# Editing an antibody against a Eubacteriales lipoprotein

The target is a Eubacteriales protein annotated with a prokaryotic membrane lipoprotein lipid attachment site, and the sequence may cover just one domain. The binder is an antibody Fv.

Target: MSCPNCKCNKSKISNDEYEELKEYFKDEIQDYKIVDYIKDNGNHSSYVEVELEDYIVEIEDIDTDNLNLDKVIDALIRNSVK

Starting design: VH: EVQLVESGGGLVQPGGSLRLSCAASGFDFSRSRMHWVRQAPGKGLEWVASISLRTGSIYYADSVKGRFTISADTSKNTAYLQMNSLRAEDTAVYYCARPNPDLPFKPLAYWGQGTLVTVSS VL: DIQMTQSPSSLSASVGDRVTITCRASQSIIIALAWYQQKPGKAPKLLIYSADNLLSGVPSRFSGSRSGTDFTLTISSLQPEDFATYYCQQTFSRPWTFGQGTKVEIK

Modelled complex:
């Protein structure tokens, strides 16, 4: 969402670097889970809470249907490159 | 407000020992990673050690492995650096530092003002 | 270990000058590069993270850029408070290494 055409991801890193970041985040991820909450307007929403070695990242712009490690890693890469 | 205050520096002979403390406040210490970074007089910065209070993971620079031990006491919000078998090249200002947990790639956003360790005969 | 080589080691400049400092990594660190400013007797201060993201509260005259393993810190119009030593640091691979520093002095 924050990079709808993925321009910032591709303009900042090469395909080889993207694959290297995948391995980097595979080593960093300790766990991840879907967290459900109720917005101020009463609607239900969710985000993915990713536990990394040193900190926790909350990812809201991710499809939680059929969530898997690859989707979490892709979202972490997008977040880290802006 | 995040604060980091180092203490325990001083003059010590080669082969001696010192323990540095880093008193922390203004953040959740028990879920943080703490670092020690040193700077020899007139020289650049050198990363020394880190400890994650979240996971317990510990890392050392090769120059201090086997001689320095990083630890922490969450009940006191304090990280420690036990320095043994000190050498003249360990003479430096020792900083404790903390990454900003909201930023990727662990940049060191918070630093204490440092404590001087002098190793001299 | 990844070596971070800064250049120049020192430079002299006048207020208002455009200043460029470079940092080269000995191998890929992707964008895991931070820039710090340090004034004499003070702790380092984080300026830029992830190669080109300016930390909140840092003046907009500071900017970062990347080309491969070459990273650049630019001060578009040098101010009196910018005379300091600048360090890069990579945080991609342990040990997390710093460059040797670049001292920016008054001409």
């Amino acid at each position: 969402m924050s990079c709808p055409n993925c321009k910032c991801n591709k303009s900042k890193i090469s395909n080889d670097e993207y694959e290297e970041l995948k391995e980097y985040f595979k080593d960093e991820i300790q766990d991840y889970k879907i967290v459900d909450y109720i917005k101020d307007n009463g609607n239900h929403s969710s985000y993915v809470e990713v536990e990394l070695e040193d900190y926790i990242v909350e990812i809201e712009d991710i499809d939680t249907d059929n969530l898997n490690l690859d989707k979490v890693i892709d979202a972490l890469i997008r977040n880290s490159v802006k | 407000e995040v604060q980091l205050v180092e203490s325990g520096g001083g003059l010590v002979q080669p082969g001696g020992s010192l323990r540095l403390s880093c008193a922390a406040s203004g953040f959740d210490f028990s879920r943080s990673r703490m670092h020690w970074v040193r700077q020899a007089p007139g020289k650049g910065l050198e990363w020394v050690a880190s400890i994650s209070l979240r996971t317990g993971s510990i890392y050392y620079a090769d120059s201090v492995k086997g001689r320095f031990t990083i630890s922490a006491d969450t009940s006191k919000n304090t990280a420690y650096l036990q320095m043994n078998s000190l050498r003249a090249e360990d003479t430096a200002v020792y900083y404790c530092a903390r990454p900003n947990p909201d930023l990727p790639f662990k940049p060191l956003a918070y630093w204490g003002q440092g404590t001087l360790v002098t190793v001299s005969s | 270990d990844i070596q971070m080589t800064q250049s120049p080691s020192s430079l002299s400049a006048s207020v208002g000058d455009r200043v460029t400092i470079t940092c080269r990594a000995s191998q890929s660190i992707i964008i895991a590069l931070a820039w710090y400013q340090q004034k004499p007797g003070k702790a380092p201060k984080l300026l830029i993270y992830s190669a080109d993201n300016l930390l909140s509260g840092v003046p907009s005259r500071f900017s970062g850029s990347r080309s491969g393993t070459d990273f650049t810190l630019t001060i578009s119009s040098l101010q009196p408070e910018d005379f300091a030593t600048y360090y890069c640091q990579q945080t991609f691979s342990r040990p997390w290494t710093f460059g040797q520093g670049t001292k920016v002095e008054i001409k």

All structures and binding outcomes here come from computational prediction, not from measurement. Numbering runs sequentially along each chain. Binder residues are marked VH or VL, and unmarked residues belong to the target.

The starting design covers two kinds of surface. VH F105, VL I30 and VL F92 lie against a helical face that includes L21 and Y24. Nearby, VH R33, VH R54, VH K106 and VL R94 form salt bridges along an acidic stretch made of E51, E53 and D54. Each round is compared with the reference, the best design so far, which is initially this one.

## Round 1: VL S50→H

VL S50, in CDR-L2, only grazes S80. With histidine there, the design is predicted to bind worse. The ring does pack against S80, but this spot may have little room for bulk. The starting design remains the reference.

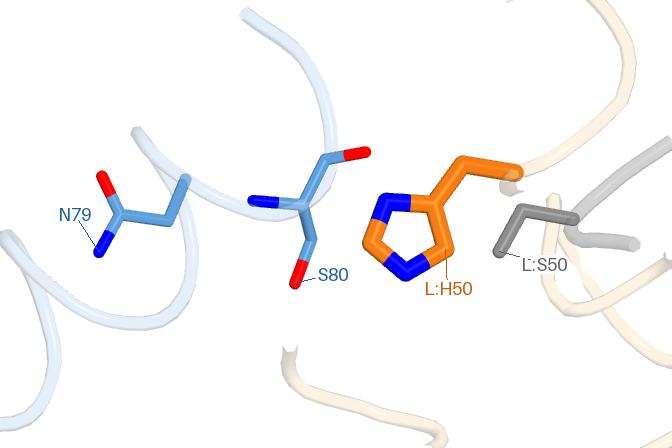
VL S50→H near N79 and S80, with the old side chain gray, the new one orange and target residues blue. In every panel, a dashed line is a polar contact in that particular model; only those that persist from model to model count as bonds in the text.

## Round 2: VL I31→H

VL I31, in CDR-L1, rests on V81. The edit is predicted to be damaging and is dropped. Histidine reaches L21, S80 and V81 and hydrogen-bonds to the S80 backbone, while VL I30 loses I13. A polar ring probably suits this greasy patch less well than isoleucine, despite its wider reach.

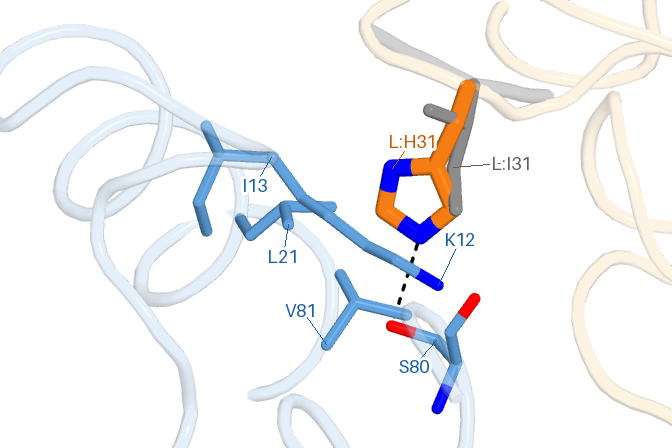
VL I31→H with K12, I13, L21, S80 and V81.

## Round 3: VL N53→D/F92→Y

VL N53 brushes K82, and VL F92 packs against Y24. The pair is predicted to be tolerated, with no real gain, so the reference stands. The aspartate forms a salt bridge with K12 and the tyrosine stays on Y24, but VL I30 loses I13. Since VL D52 already pairs with K12, another acid may add little.

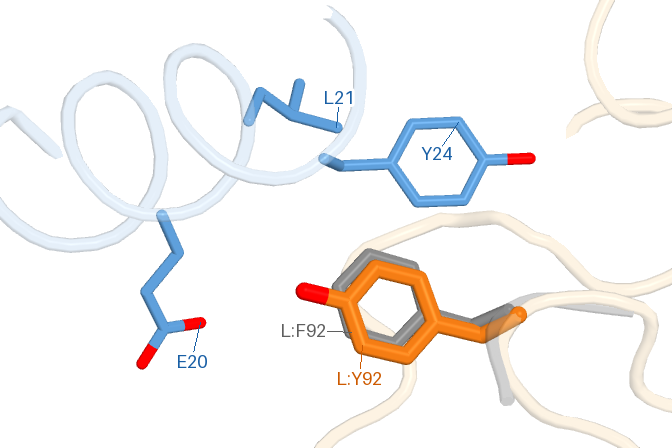
VL F92→Y beside E20, L21 and Y24.

## Round 4: VL T91→S/F92→Y

In CDR-L3, VL T91 skims Y24 and VL F92 leans on it. Predicted binding is essentially unchanged, and neither edit is kept. Both conservative replacements meet Y24 much as before, although VH R54 loses its hydrogen bond to the L52 backbone.

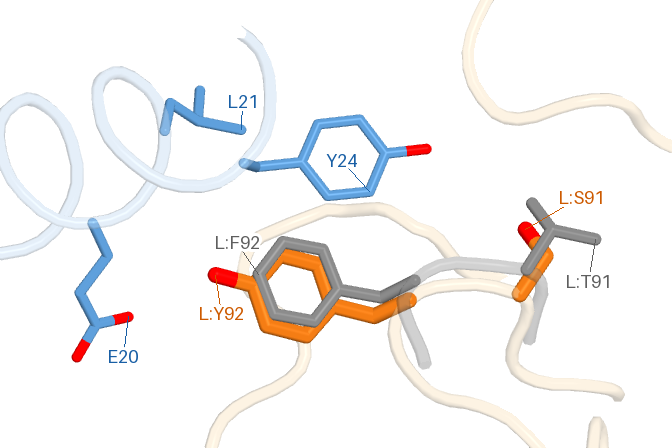
VL T91→S/F92→Y with E20, L21 and Y24.

## Round 5: VH P104→L/F105→L and VL P95→I

VH P104 sits on S80, VH F105 touches L21, Y24 and S80, and VL P95 has no lasting target contact. This design is predicted to bind worse and is set aside.

The pose shifts. VH L104 covers F25, S80 and V81, VH L105 keeps only Y24, and VL I95 remains out of contact. VH R33, VH T55 and VH S57 all let go of E53. Removing prolines and an aromatic ring may reshape the loops, but no single edit can be blamed.

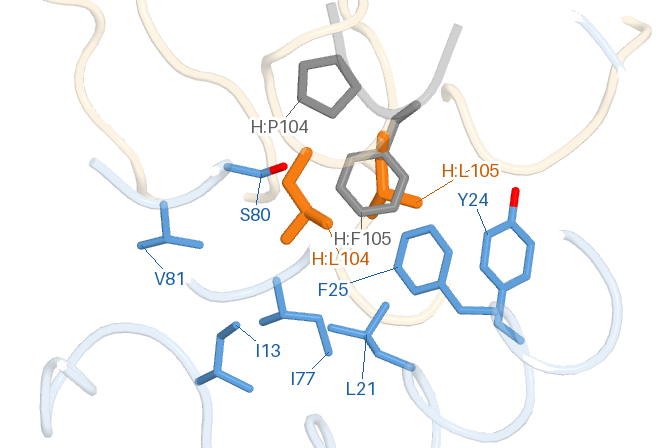
VH P104→L/F105→L among L21, Y24, F25, S80 and V81.

## Round 6: VH P99→I/N100→D

Neither of these CDR-H3 residues touches the target consistently. The pair is predicted to be advantageous and becomes the reference. VH I99 now packs on Y55, as does VH K106, while VH D100 makes no regular contact and VH T55 leaves E53. Covering the tyrosine ring or settling the loop could explain the gain, which belongs to the two edits jointly.

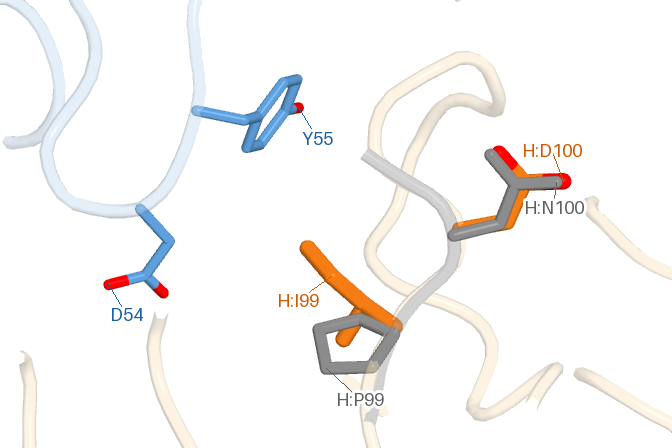
VH P99→I/N100→D near D54 and Y55.

## Round 7: VL A32→M

VL A32, in CDR-L1, makes no persistent contact. With methionine, the design is predicted to bind better, and the edit is carried forward. VL M32 reaches Y24, and VH F105 extends its packing to F25 and V81, though VH K106 loses Y55. The long, flexible, nonpolar side chain probably fills space that alanine leaves empty.

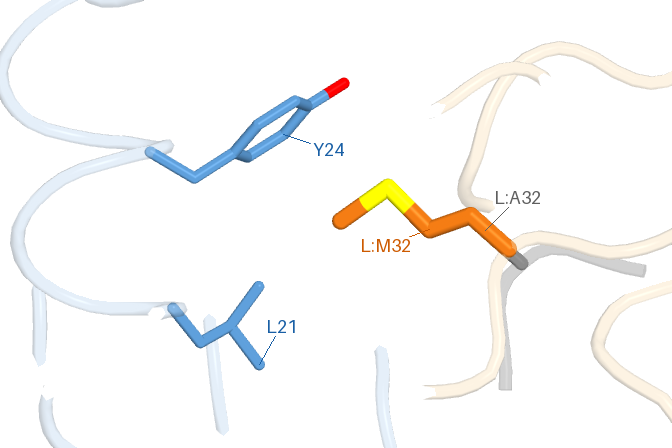
VL A32→M beside L21 and Y24.

## Round 8: VL F92→Y

VL F92, still resting on Y24, is now edited alone. The change is predicted to be neutral and is not retained. Tyrosine packs on Y24 too, suggesting that the shared ring does the work here.

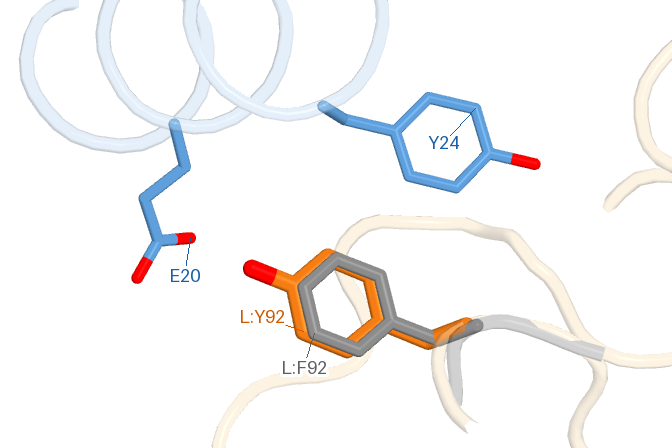
VL F92→Y with E20 and Y24.

## Round 9: VH P101→F/F105→Y and VL S28→R

In the reference, VH P101 grazes Y55, VH F105 nestles among L21, Y24, F25, S80 and V81, and VL S28 hydrogen-bonds to E20. The combination is predicted to bind far worse and is discarded.

VH F101 packs on Y55, and VL R28 touches E17 and forms a salt bridge with E20. VH Y105 hydrogen-bonds to S80 but loses V81, while VH S57 loses E53 and VL F92 loses Y24. Together, the larger side chains may disturb the fit.

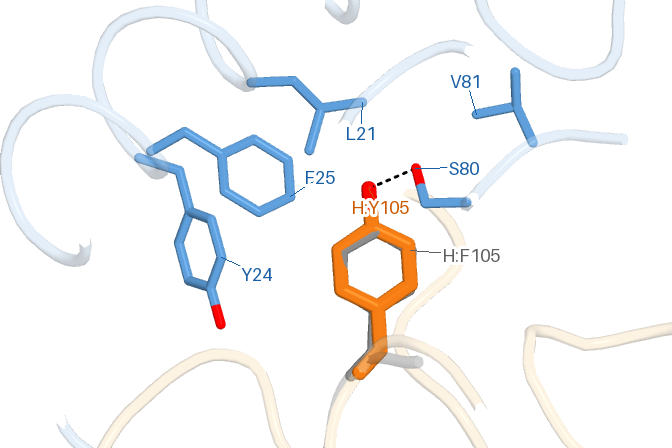
VH F105→Y among L21, Y24, F25, S80 and V81.

## Round 10: VH R31→I/R33→N/Y59→K

VH R31 lightly touches I56, VH R33 forms salt bridges with E53 and D54, and VH Y59 hydrogen-bonds to E53. These edits are predicted to be tolerated, leaving the reference in place.

VH I31 is out of contact and VH K59 only brushes E53, but VH N33 packs on D54 and hydrogen-bonds to its backbone. VH S52 gains a bond to the E53 backbone as VH R54 loses its backbone bonds. The new contacts may roughly offset the lost ones.

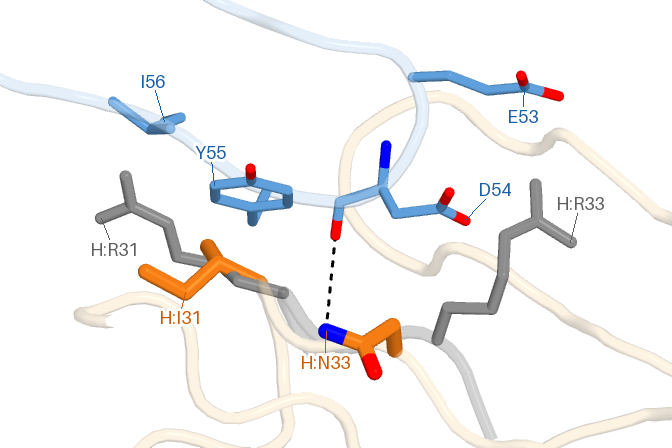
VH R31→I/R33→N along E53, D54, Y55 and I56.

## Round 11: VH R31→K/F105→W

VH R31 has only its glancing contact with I56, whereas VH F105 sits in the hydrophobic patch around F25. The pair is predicted to be severely damaging and is not kept. The lysine grazes D54. Tryptophan hydrogen-bonds to the S80 backbone but gives up V81, while VL S28 loses E20 and VL F92 loses Y24. The bigger ring may push the VL loops away, although it is not tested alone.

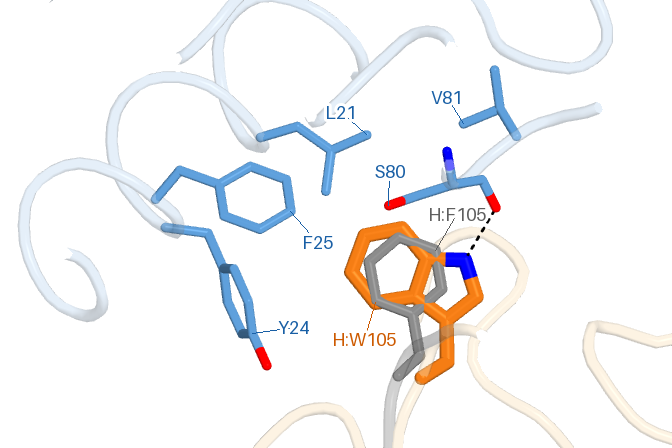
VH F105→W with L21, Y24, F25, S80 and V81.

## Round 12: VH F105→Y

This edit adds just a hydroxyl to the ring that touches L21, Y24, F25, S80 and V81. The design is predicted to bind worse, so phenylalanine stays. Tyrosine again hydrogen-bonds to S80, but both it and VL I31 lose V81, and VH S57 loses E53. Since the leucine and tryptophan designs also fall behind in the predictions, the site seems to prefer phenylalanine's size and nonpolar character.

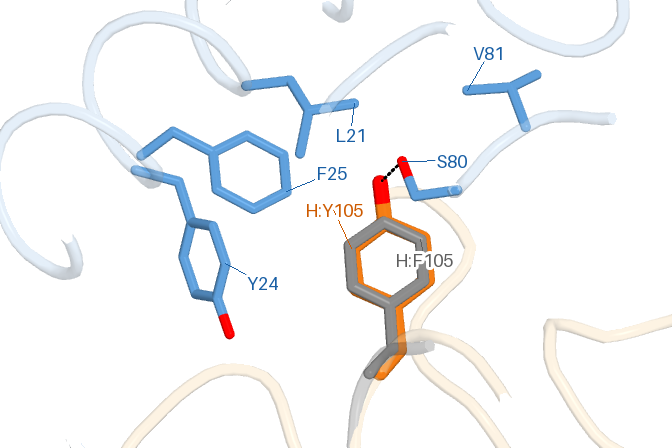
VH F105→Y against L21, Y24, F25, S80 and V81.

## Round 13: VH P104→L

VH P104 lies against S80. Replacing it alone is predicted to be damaging, and the reference holds. Leucine keeps S80 and VH K106 regains Y55, but VH F105 and VL I31 both lose V81. Proline's rigid backbone may help position the neighboring phenylalanine.

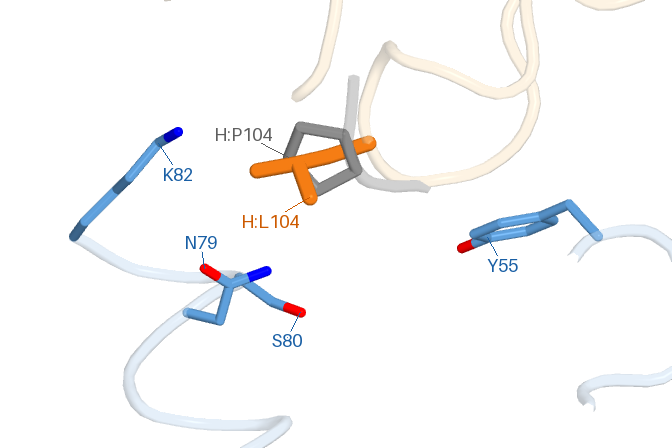
VH P104→L near Y55, N79, S80 and K82.

## Round 14: VL D52→Y

VL D52, in CDR-L2, forms a salt bridge with K12. The design is predicted to bind about as well with tyrosine, which is not adopted. The ring packs on K12, perhaps making up for the lost charge pair.

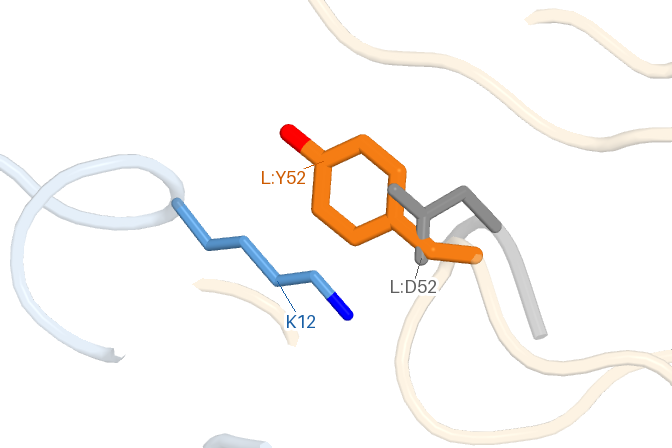
VL D52→Y beside K12.

## Round 15: VH R54→E and VL S28→W

VH R54 forms a salt bridge with E51 and hydrogen-bonds to the L52 and E53 backbone. VL S28 hydrogen-bonds to E20. The edited design is predicted to bind far worse and is abandoned.

VH E54 instead meets Y55 and I56, VL W28 merely packs on E20, and VH R33 and VH S57 lose E53. Repulsion between the new glutamate and the acidic stretch is a likely cause, though the tryptophan may contribute.

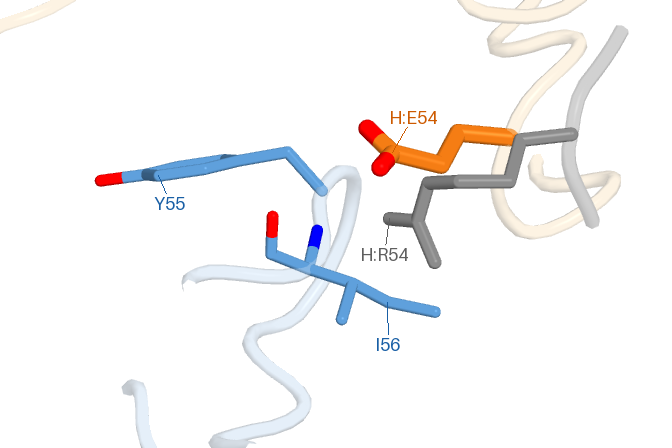
VH R54→E near Y55 and I56, with the old binder laid onto the new pose.

## Round 16: VH K106→P and VL T91→S/F92→Y

VH K106 forms salt bridges with E28 and D54, VL T91 skims Y24, and VL F92 packs against it. The set is predicted to be advantageous and becomes the reference.

VH P106 packs on Y55, which VH I99 leaves, and VL R94 takes over the salt bridge to E28. VL S91 still only grazes Y24, while VL Y92 keeps Y24 and adds a hydrogen bond to E20. Proline may stiffen CDR-H3. The neutral prediction for the VL pair in round 4 points toward the proline, but that was a different reference, so the credit stays shared.

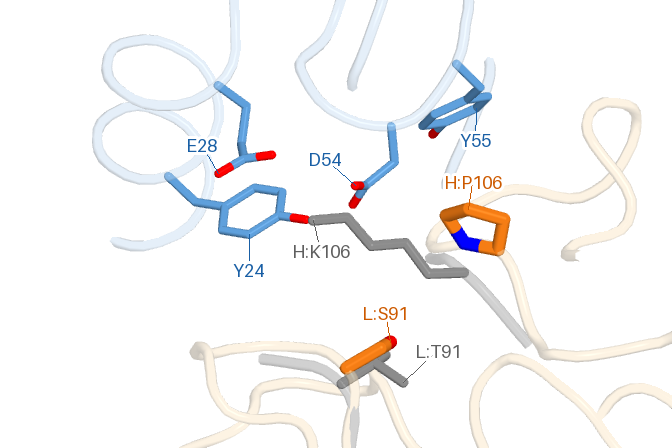
VH K106→P and VL T91→S with Y24, E28, D54 and Y55.

## Round 17: VH P106→Y

VH P106 rests on Y55. With tyrosine, the design is predicted to bind worse, so proline is retained. The new ring touches E28, D54 and Y55 and hydrogen-bonds to E28, but VH Y59 and VL R94 lose their packing on E53. A compact, rigid residue seems to serve better here than a far-reaching one.

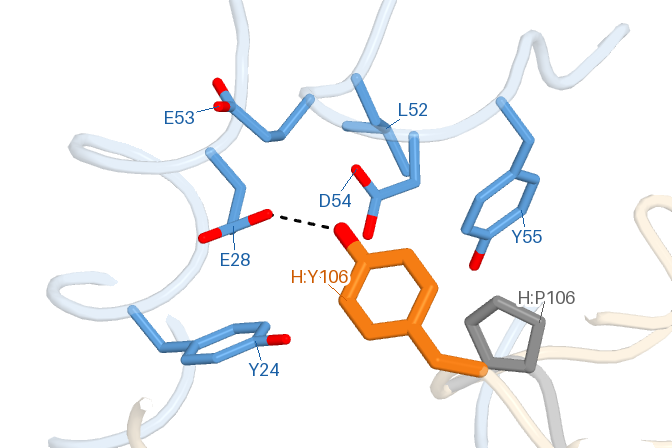
VH P106→Y among Y24, E28, E53, D54 and Y55.

## The final design and what the target wants

The best design comes from round 16 and carries VH P99→I/N100→D/K106→P and VL A32→M/T91→S/F92→Y. It is predicted to bind far better than the start, with a confidently modelled interface.

Final design: VH: EVQLVESGGGLVQPGGSLRLSCAASGFDFSRSRMHWVRQAPGKGLEWVASISLRTGSIYYADSVKGRFTISADTSKNTAYLQMNSLRAEDTAVYYCARIDPDLPFPPLAYWGQGTLVTVSS VL: DIQMTQSPSSLSASVGDRVTITCRASQSIIIMLAWYQQKPGKAPKLLIYSADNLLSGVPSRFSGSRSGTDFTLTISSLQPEDFATYYCQQSYSRPWTFGQGTKVEIK

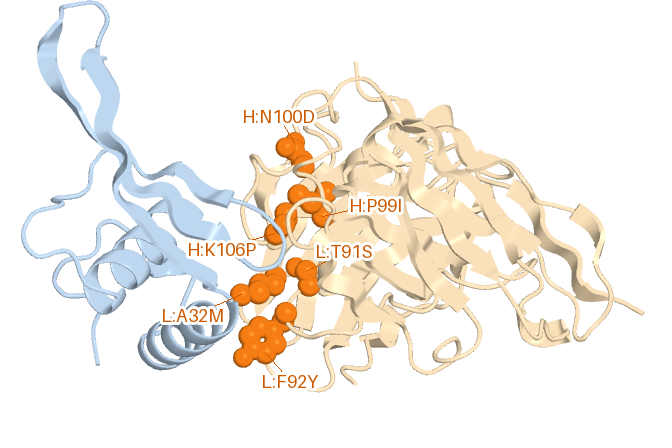
The final complex, with the target pale blue, the binder pale orange and side chains that differ from the start as orange spheres.

The predictions favor a close nonpolar fit against L21, Y24, F25, S80 and V81. That means phenylalanine at VH 105, isoleucine at VL 31, methionine at VL 32, and either phenylalanine or tyrosine at VL 92. They also favor prolines at VH 104 and VH 106, on either side of the central ring, with the latter resting on Y55.

Along the acidic stretch, the favored design offers positive charge and hydrogen-bond donors: VH R54 for E51, VH S57 and VH Y59 for E53, and VH R33 and VL R94 around D54. Not every salt bridge appears essential, since designs lacking those of VH R33, VH K106 or VL D52 hold their own in the predictions.

The predictions discourage polar or oversized rings in the hydrophobic patch and histidine at VL 50. With less certainty, they also discourage an acid at VH 54 and bulk at VL 28. An added hydrogen bond is a poor guide by itself, since several designs gain one, lose packing elsewhere and are predicted to bind worse.